Designing a minibinder against ATP synthase subunit delta

The target was ATP synthase subunit delta from Bacillaceae.

Target sequence: MMVAKRYAKAMFELALEQGRLDEIAADLTLIRDSIDQHAPWREWLANPQVSAQDKQSAVRQLYGEKVSPEVLHLLLILLKNRRALLISQVVRSYLDMVDEYKGVVHAHVSSAFPLTETEEEHLAASLKELTGKTEVVLHKETDPELIGGVLVRIGDRLYDGSVRGLLQRMEKQLVTA

Starting binder: SSAGRKLTPAENRLGIVVMAILMSLMAKYTEKLKRAGASKGKVREAESNFYGFERMKQSYERQLAAY

Modelled complex:
Amino acid sequence: MMVAKRYAKAMFELALEQGRLDEIAADLTLIRDSIDQHAPWREWLANPQVSAQDKQSAVRQLYGEKVSPEVLHLLLILLKNRRALLISQVVRSYLDMVDEYKGVVHAHVSSAFPLTETEEEHLAASLKELTGKTEVVLHKETDPELIGGVLVRIGDRLYDGSVRGLLQRMEKQLVTA
Amino acid sequence: SSAGRKLTPAENRLGIVVMAILMSLMAKYTEKLKRAGASKGKVREAESNFYGFERMKQSYERQLAAY
């Protein structure tokens, strides 16, 4: 059982009670992206030779006007308890709880060329029907090495767009649904 | 290619959508090859793949219509 889930659940319950799930999600995502995209900052926060007081001071200055007090407080508590490494896990757990509450699924789509808006709409609608979820959110990226293929990932399931591979996976995977 | 079980309507609709996307992507790739001056053989191969996806799409459409 992850300590990160306990922090995330406390934050989720608070945000749900206050009707602020999306605001808190945006704040937590901002912090995660800041840390994940800046290796020197991430490494500094993880360095045990840097005092918790110094980490807390830097975090207040960097995020104090950018996120809600509740999110800032969560981050300061994690640093006080020397759990800076859990920040990303806490954010992921919180977002998973919001997705579960809302019936949202995320589909990661890779293709050699951008999909048209119509293609995106049709793909999202088809995935929504197949999964039975309330909403499907597409996360799109391009990969020139895919040539004329498309790659769709939902959780641990990967749907390769090659003709032969897709048919085999659709038959196998969709039988169990 | 023949799996022995009948796809549900939702599975057939997904197949139709995915094949349409593959046709669109292959068409864009074919145009990129032509602009780059790729060999006629490479262009014909890409075009063949496009029509292969089209035939697959039509197969899903026929299966869906049989419901």

All structures, and all judgments of whether an edit helped binding, were computed rather than measured.

The first mutant had alanine in place of the binder's Leu22, and was predicted to associate much more strongly than the starting design. In the binder's first helix, leucine had pressed against the target's Gly149, Val150 and Gly161, whereas alanine only grazed this patch. The binder shifted, its Leu14 reaching the target's Leu127 and Tyr159, and its Ile21 reaching Leu115. Glycines leave backbone exposed, and leucine had probably held the helix away from this surface. This mutant became the working design.

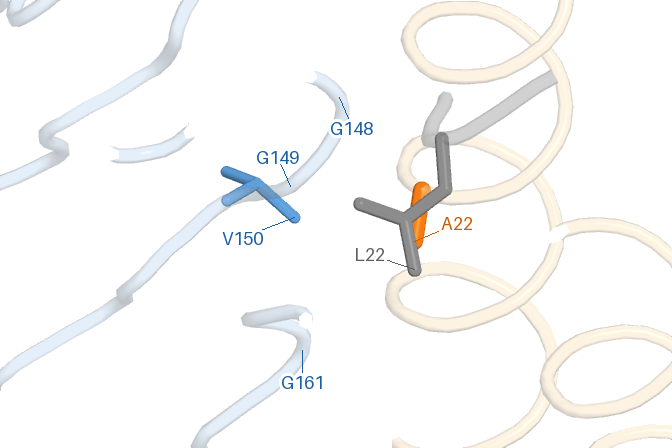
Alanine in place of Leu22 near target Gly148, Gly149, Val150 and Gly161, with the old side chain gray, the new one orange and target residues blue. Throughout, dashed lines are the polar contacts of just the one model drawn; some don't hold up in repeat predictions, and the text doesn't count them.

When valine in place of Ile21 and tryptophan in place of Leu25 were introduced into the working design, predicted binding fell sharply. Ile21 had contacted the target's Leu115, Glu119 and Val150, and Leu25 its Phe113 and Gly148. The mutant had no reliable bound structure, so either lost packing from valine or crowding from tryptophan could have been responsible.

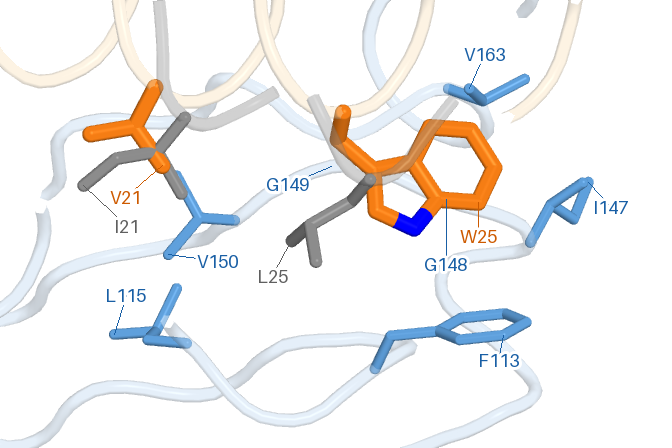
Valine in place of Ile21 and tryptophan in place of Leu25, near target Phe113, Leu115, Gly148 and Val150.

With isoleucine in place of Val17 and valine in place of Tyr29, computed affinity was lower than the working design's. Binder position 17 still met the target's His122 and Leu123, and position 29 its Phe113 and Ile147. These unchanged partners explained neither the loss nor which edit caused it.

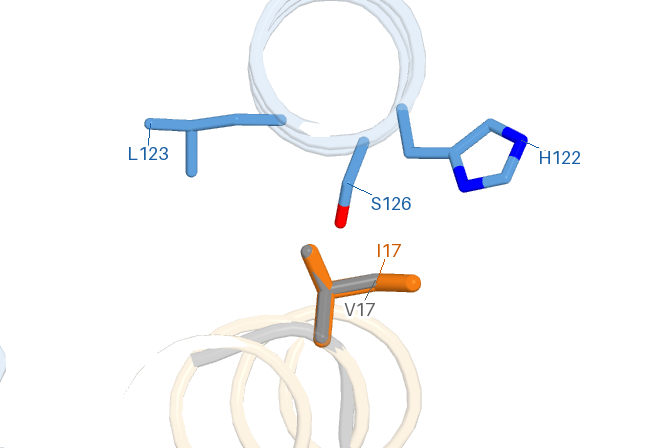
Isoleucine in place of Val17, near target His122, Leu123 and Ser126.

The predicted effect of histidine in place of Val17 was much weaker binding. Valine had rested against His122 and Leu123 on a target helix, but with histidine the binder could not be placed with confidence. A larger, polar ring probably suited this spot less well than a compact nonpolar side chain.

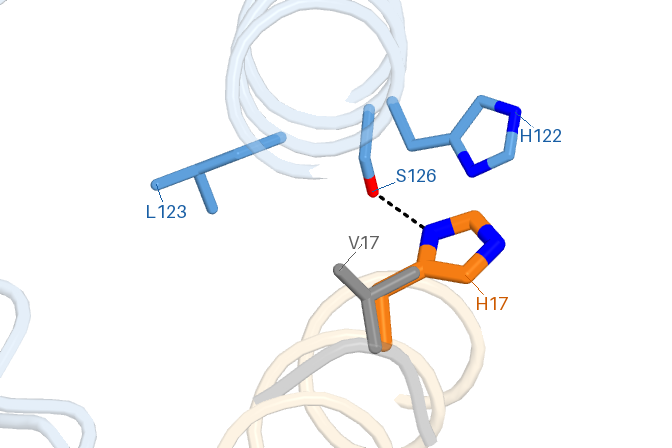
Histidine in place of Val17, near target His122, Leu123 and Ser126.

Relative to the working design, lysines in place of Arg13 and Gly15 strengthened the predicted association. Lys13 kept arginine's salt bridge to the target's Glu129. Lys15 brushed the target's Tyr159, where glycine had made no lasting contact, while the binder's Ile21 lost touch with Leu115. Replacing a flexible glycine may have steadied the helix, though neither edit was tested alone. Both were carried forward.

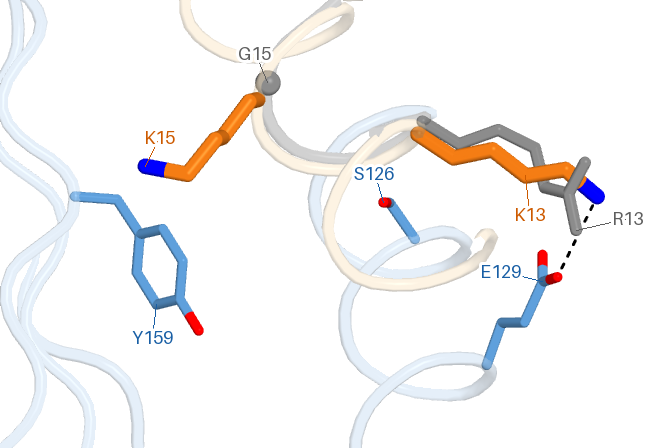
Lysines in place of Arg13 and Gly15, near target Ser126, Glu129 and Tyr159.

When tyrosine was put in place of Phe53, in the binder's second helix, modelled binding was essentially unchanged. Phenylalanine had lain against the target's Gly161, Ser162, Val163 and Leu166. Tyrosine kept most of that packing and hydrogen-bonded to the backbone from Gly161 to Val163, while the binder's Ala22 left Gly161. The new bonds may only have repaid the cost of taking a hydroxyl out of water. The working design stayed as it was.

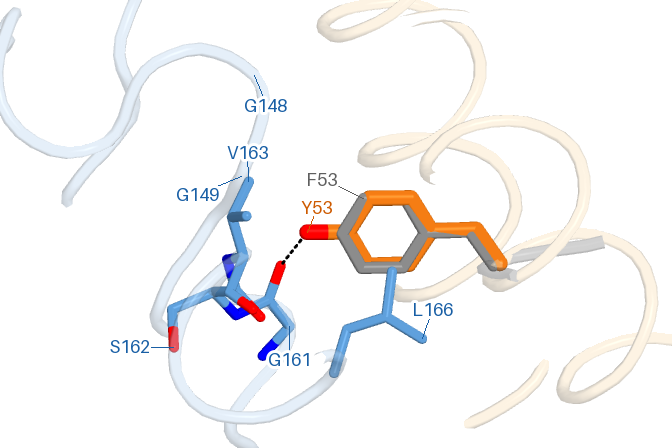
Tyrosine in place of Phe53, near target Gly161, Ser162, Val163 and Leu166.

Expected affinity was far lower with tryptophan in place of Leu25 and leucine in place of Met26. Leu25 had nestled among the target's Phe113, Leu115 and Gly148, and Met26 had both touched Gly148 and formed a hydrogen bond with it, backbone to backbone. No dependable complex emerged. Tryptophan again came under suspicion, but again had a companion edit.

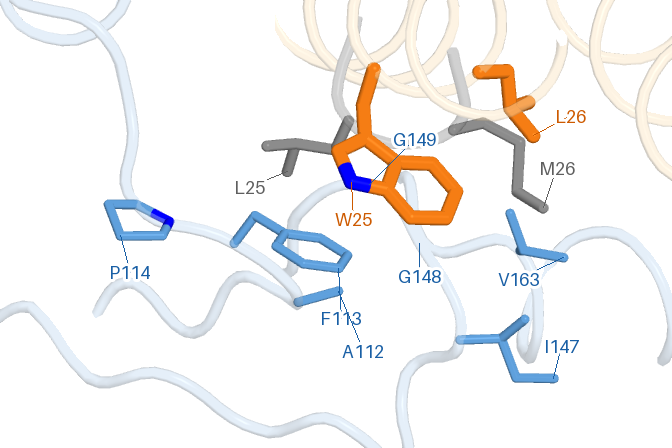
Tryptophan in place of Leu25 and leucine in place of Met26, near target Phe113, Ile147 and Gly148.

Phenylalanine in place of Val17, leucine in place of Ile21 and valine in place of Leu25 were together predicted to give much weaker binding. The original residues had formed one face of the first helix, running from the target's His122 past Val150 to Phe113. The mutant's placement was uncertain. All the replacements were nonpolar, suggesting that shape mattered here as well as hydrophobicity.

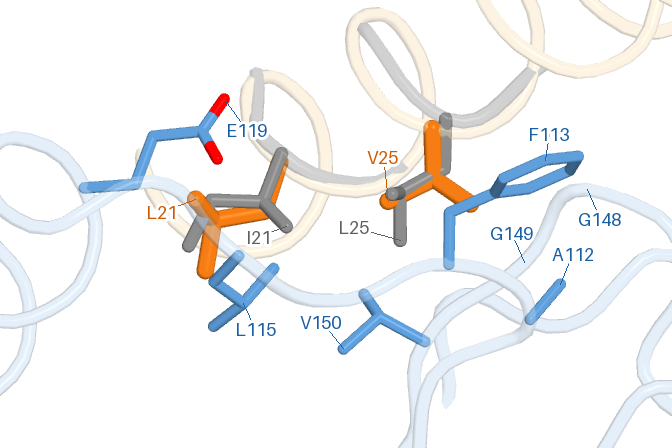
Leucine in place of Ile21 and valine in place of Leu25, near target Phe113, Leu115, Glu119 and Val150.

Phenylalanine in place of Lys15, isoleucine in place of Tyr29 and glutamate in place of Asn49 greatly weakened the predicted association. Phe15 leaned on the target's Tyr159, Ile29 retained Phe113 and Ile147, and position 49 moved from Leu166 to Val163. However, the binder lost its hydrogen bonds from Leu14 to Ser126 and from Met26 to Gly148, and its Arg5 approached the target's like-charged Arg157. The interface seemed to have been disturbed broadly, with no single edit clearly responsible.

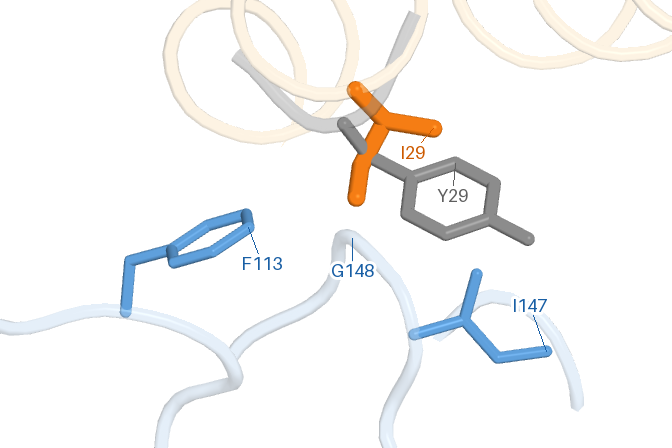
Isoleucine in place of Tyr29, near target Phe113, Ile147 and Gly148.

When lysine alone was put in place of Tyr29, modelled binding weakened. Lysine still touched the target's Phe113 but no longer Ile147. The binder's Leu25 slid from Gly148 toward Gly149 and Val150, and Met26 lost its backbone bond to Gly148. Mutants with valine or isoleucine here had kept Ile147 and still fared worse, albeit with other edits, so tyrosine's broad ring may have mattered more than simply reaching that residue.

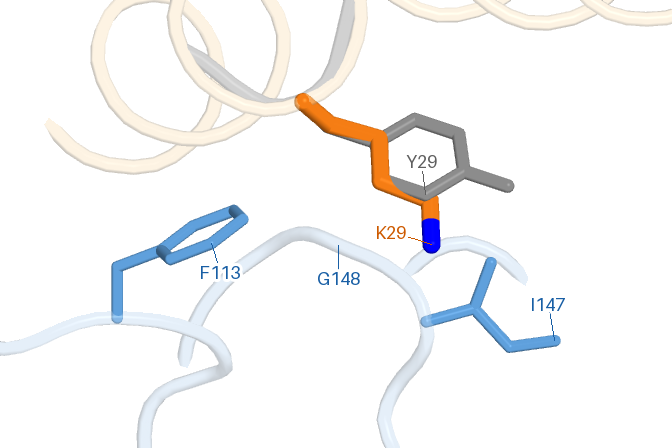
Lysine in place of Tyr29, near target Phe113, Ile147 and Gly148.

With methionines in place of Glu11 and Val17 and aspartate in place of Phe53, computed affinity was far lower. Glu11 had touched the target's Leu130, Val17 its His122 and Leu123, and Phe53 the patch around Val163. No trustworthy bound arrangement remained. A charge against that largely nonpolar patch was plausibly costly, as was a longer side chain at position 17.

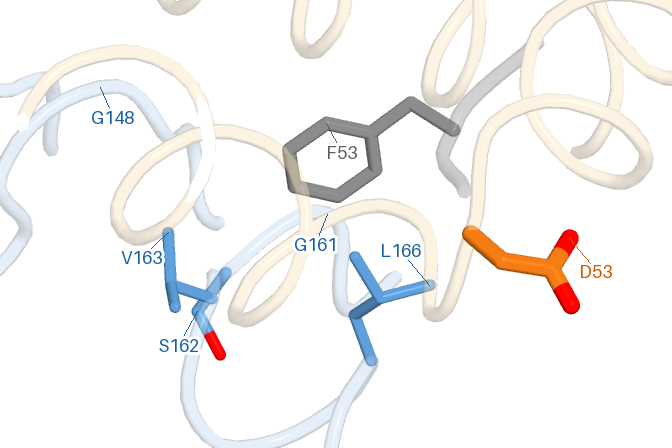
Aspartate in place of Phe53, with the mutant laid onto the earlier design's pose, near target Gly161, Ser162, Val163 and Leu166.

The mutant with phenylalanine in place of Leu25, leucine in place of Phe53 and isoleucine in place of Met56 was expected to bind much more weakly. Met56 had lain against the target's Leu166 and Arg169, so these edits, with Leu25 by Phe113 and Phe53 by Val163, altered packing on both binder helices. Without a credible model of the complex, their effects could not be separated.

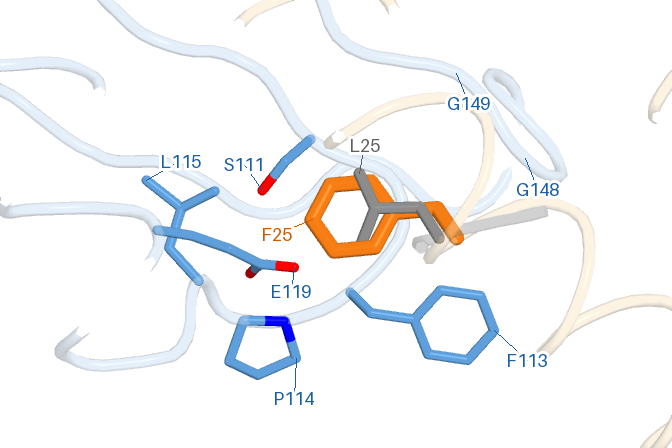
Phenylalanine in place of Leu25, near target Phe113, Leu115, Glu119 and Gly148.

Relative to the working design, leucine in place of Ser59 did little to the predicted association. Serine had made no consistent contact, and leucine only skimmed the target's Gln173. The binder's Ile21 regained Leu115, while Ala22 lost Gly161 and Asn49 lost Leu166. Position 59 seemed too peripheral to add much alone, and the edit was set aside.

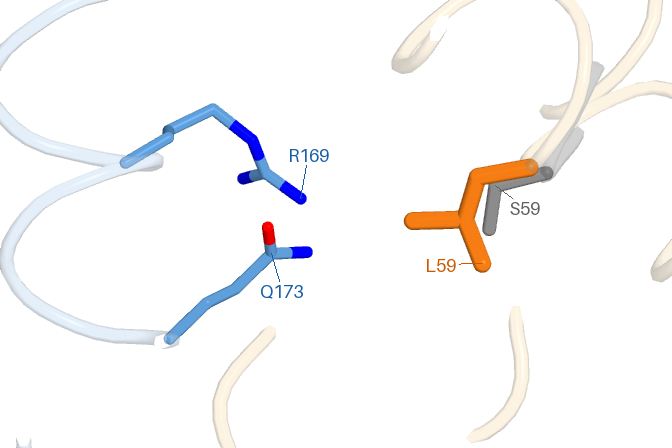
Leucine in place of Ser59, near target Arg169 and Gln173.

When arginine was put in place of Tyr51, modelled binding stayed about the same. Neither side chain steadily touched the target, which probably explained why so different a chemistry was tolerated. The edit was not kept.

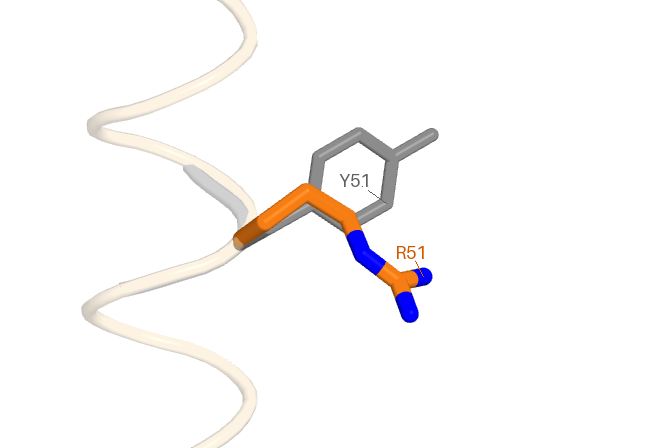
Arginine in place of Tyr51, with no target residue close enough to be drawn.

Expected affinity was higher with leucine in place of Asn12, tyrosine in place of Phe53 and leucine in place of Ser59. Tyr53 again bonded to the target backbone from Gly161 to Val163, Leu59 grazed Gln173, and Ala22 and Asn49 lost their packing on Gly161 and Leu166, respectively. Position 12 had no stable target contact before or after. Since the other edits had each been neutral alone, the gain may have come from leucine favoring a helix at position 12, or from the combination. This mutant became the working design.

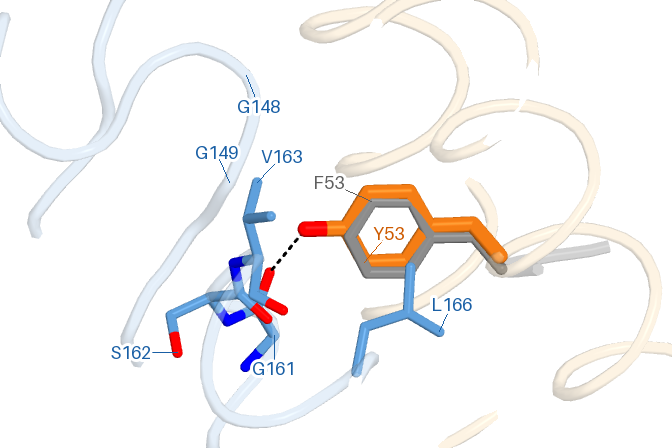
Tyrosine in place of Phe53, near target Gly161, Ser162, Val163 and Leu166.

Glycine in place of Leu14, histidine in place of Leu25 and threonine in place of Arg55 had the predicted effect of much weaker binding. Gly14 kept the backbone hydrogen bond to the target's Ser126 but lost the packing on Ser126, Leu127 and Tyr159. His25 bonded to Glu119 and the Phe113 backbone but left Leu115. Thr55 gave up a light touch on Met170, and the binder's Met26 lost its bond to Gly148. The new hydrogen bonds apparently could not offset these losses.

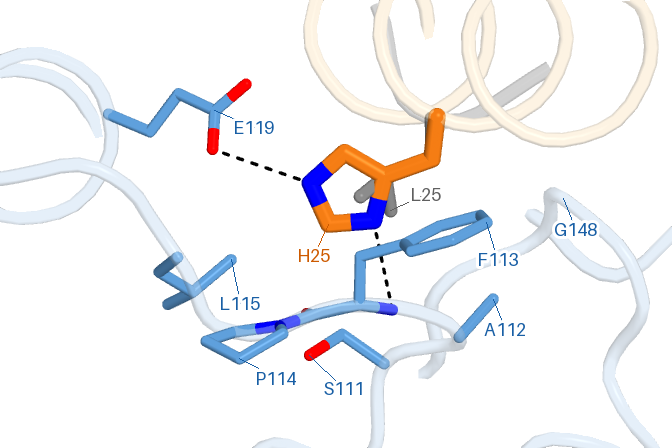
Histidine in place of Leu25, near target Phe113, Leu115, Glu119 and Gly148.

Arginine in place of Ile21, alanine in place of Leu25 and tryptophan in place of Asn49 severely weakened the predicted association. Ile21 and Leu25 had covered the target's Val150, Phe113 and Leu115, while Asn49 had only brushed Val163, Leu166 and Leu167. The mutant had no convincing bound position. A charge beside Val150, a cavity by Phe113 or extra bulk at position 49 could each have contributed.

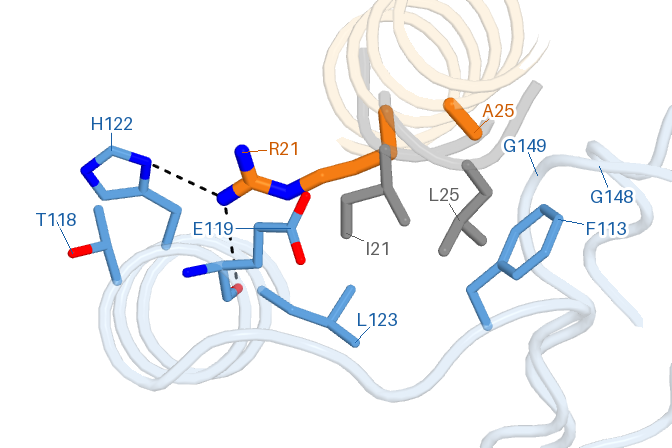
Arginine in place of Ile21 and alanine in place of Leu25, near target Phe113, Glu119, Leu123 and Gly148.

The best design overall carried Leu12, Lys13, Lys15, Ala22, Tyr53 and Leu59. It had a confidently modelled interface and was predicted to bind far better than the starting binder.

Final binder: SSAGRKLTPAELKLKIVVMAIAMSLMAKYTEKLKRAGASKGKVREAESNFYGYERMKQLYERQLAAY

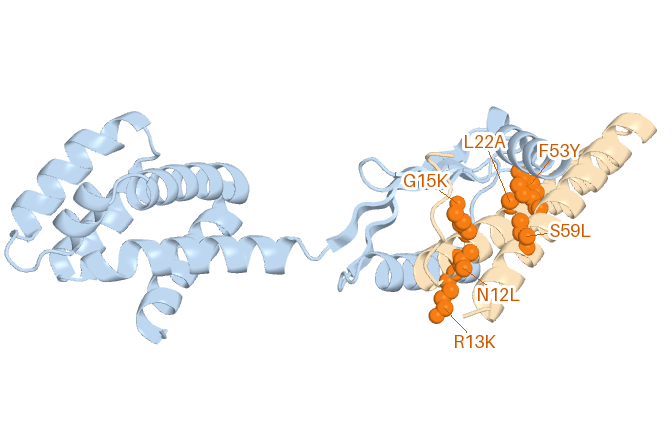
The final complex, with the target pale blue, the binder pale orange and side chains that differ from the start as orange spheres.

The predictions favored a closely fitted, largely nonpolar face on the binder's first helix: Leu14 against the target's Leu127 and Tyr159, compact Val17 against His122 and Leu123, Ile21 against Val150, Leu25 among Phe113, Leu115 and Gly148, and aromatic Tyr29 against Phe113 and Ile147. The clearest gain came from a small residue at position 22, opposite the target's glycine-rich surface. Around this core, the best model kept a positive charge at position 13 for the target's Glu129, and hydrogen bonds from Leu14 to Ser126, Ser24 to Glu119 and Met26 to Gly148. On the second helix, either phenylalanine or tyrosine at position 53 suited the patch around the target's Gly161 and Leu166, while positions 51 and 59 tolerated the changes tried.

The predictions argued against bulk at binder position 22, a large or polar residue at 17 and lysine at 29. Every mutant that altered Ile21 or Leu25 also fared far worse, although those edits always came with others.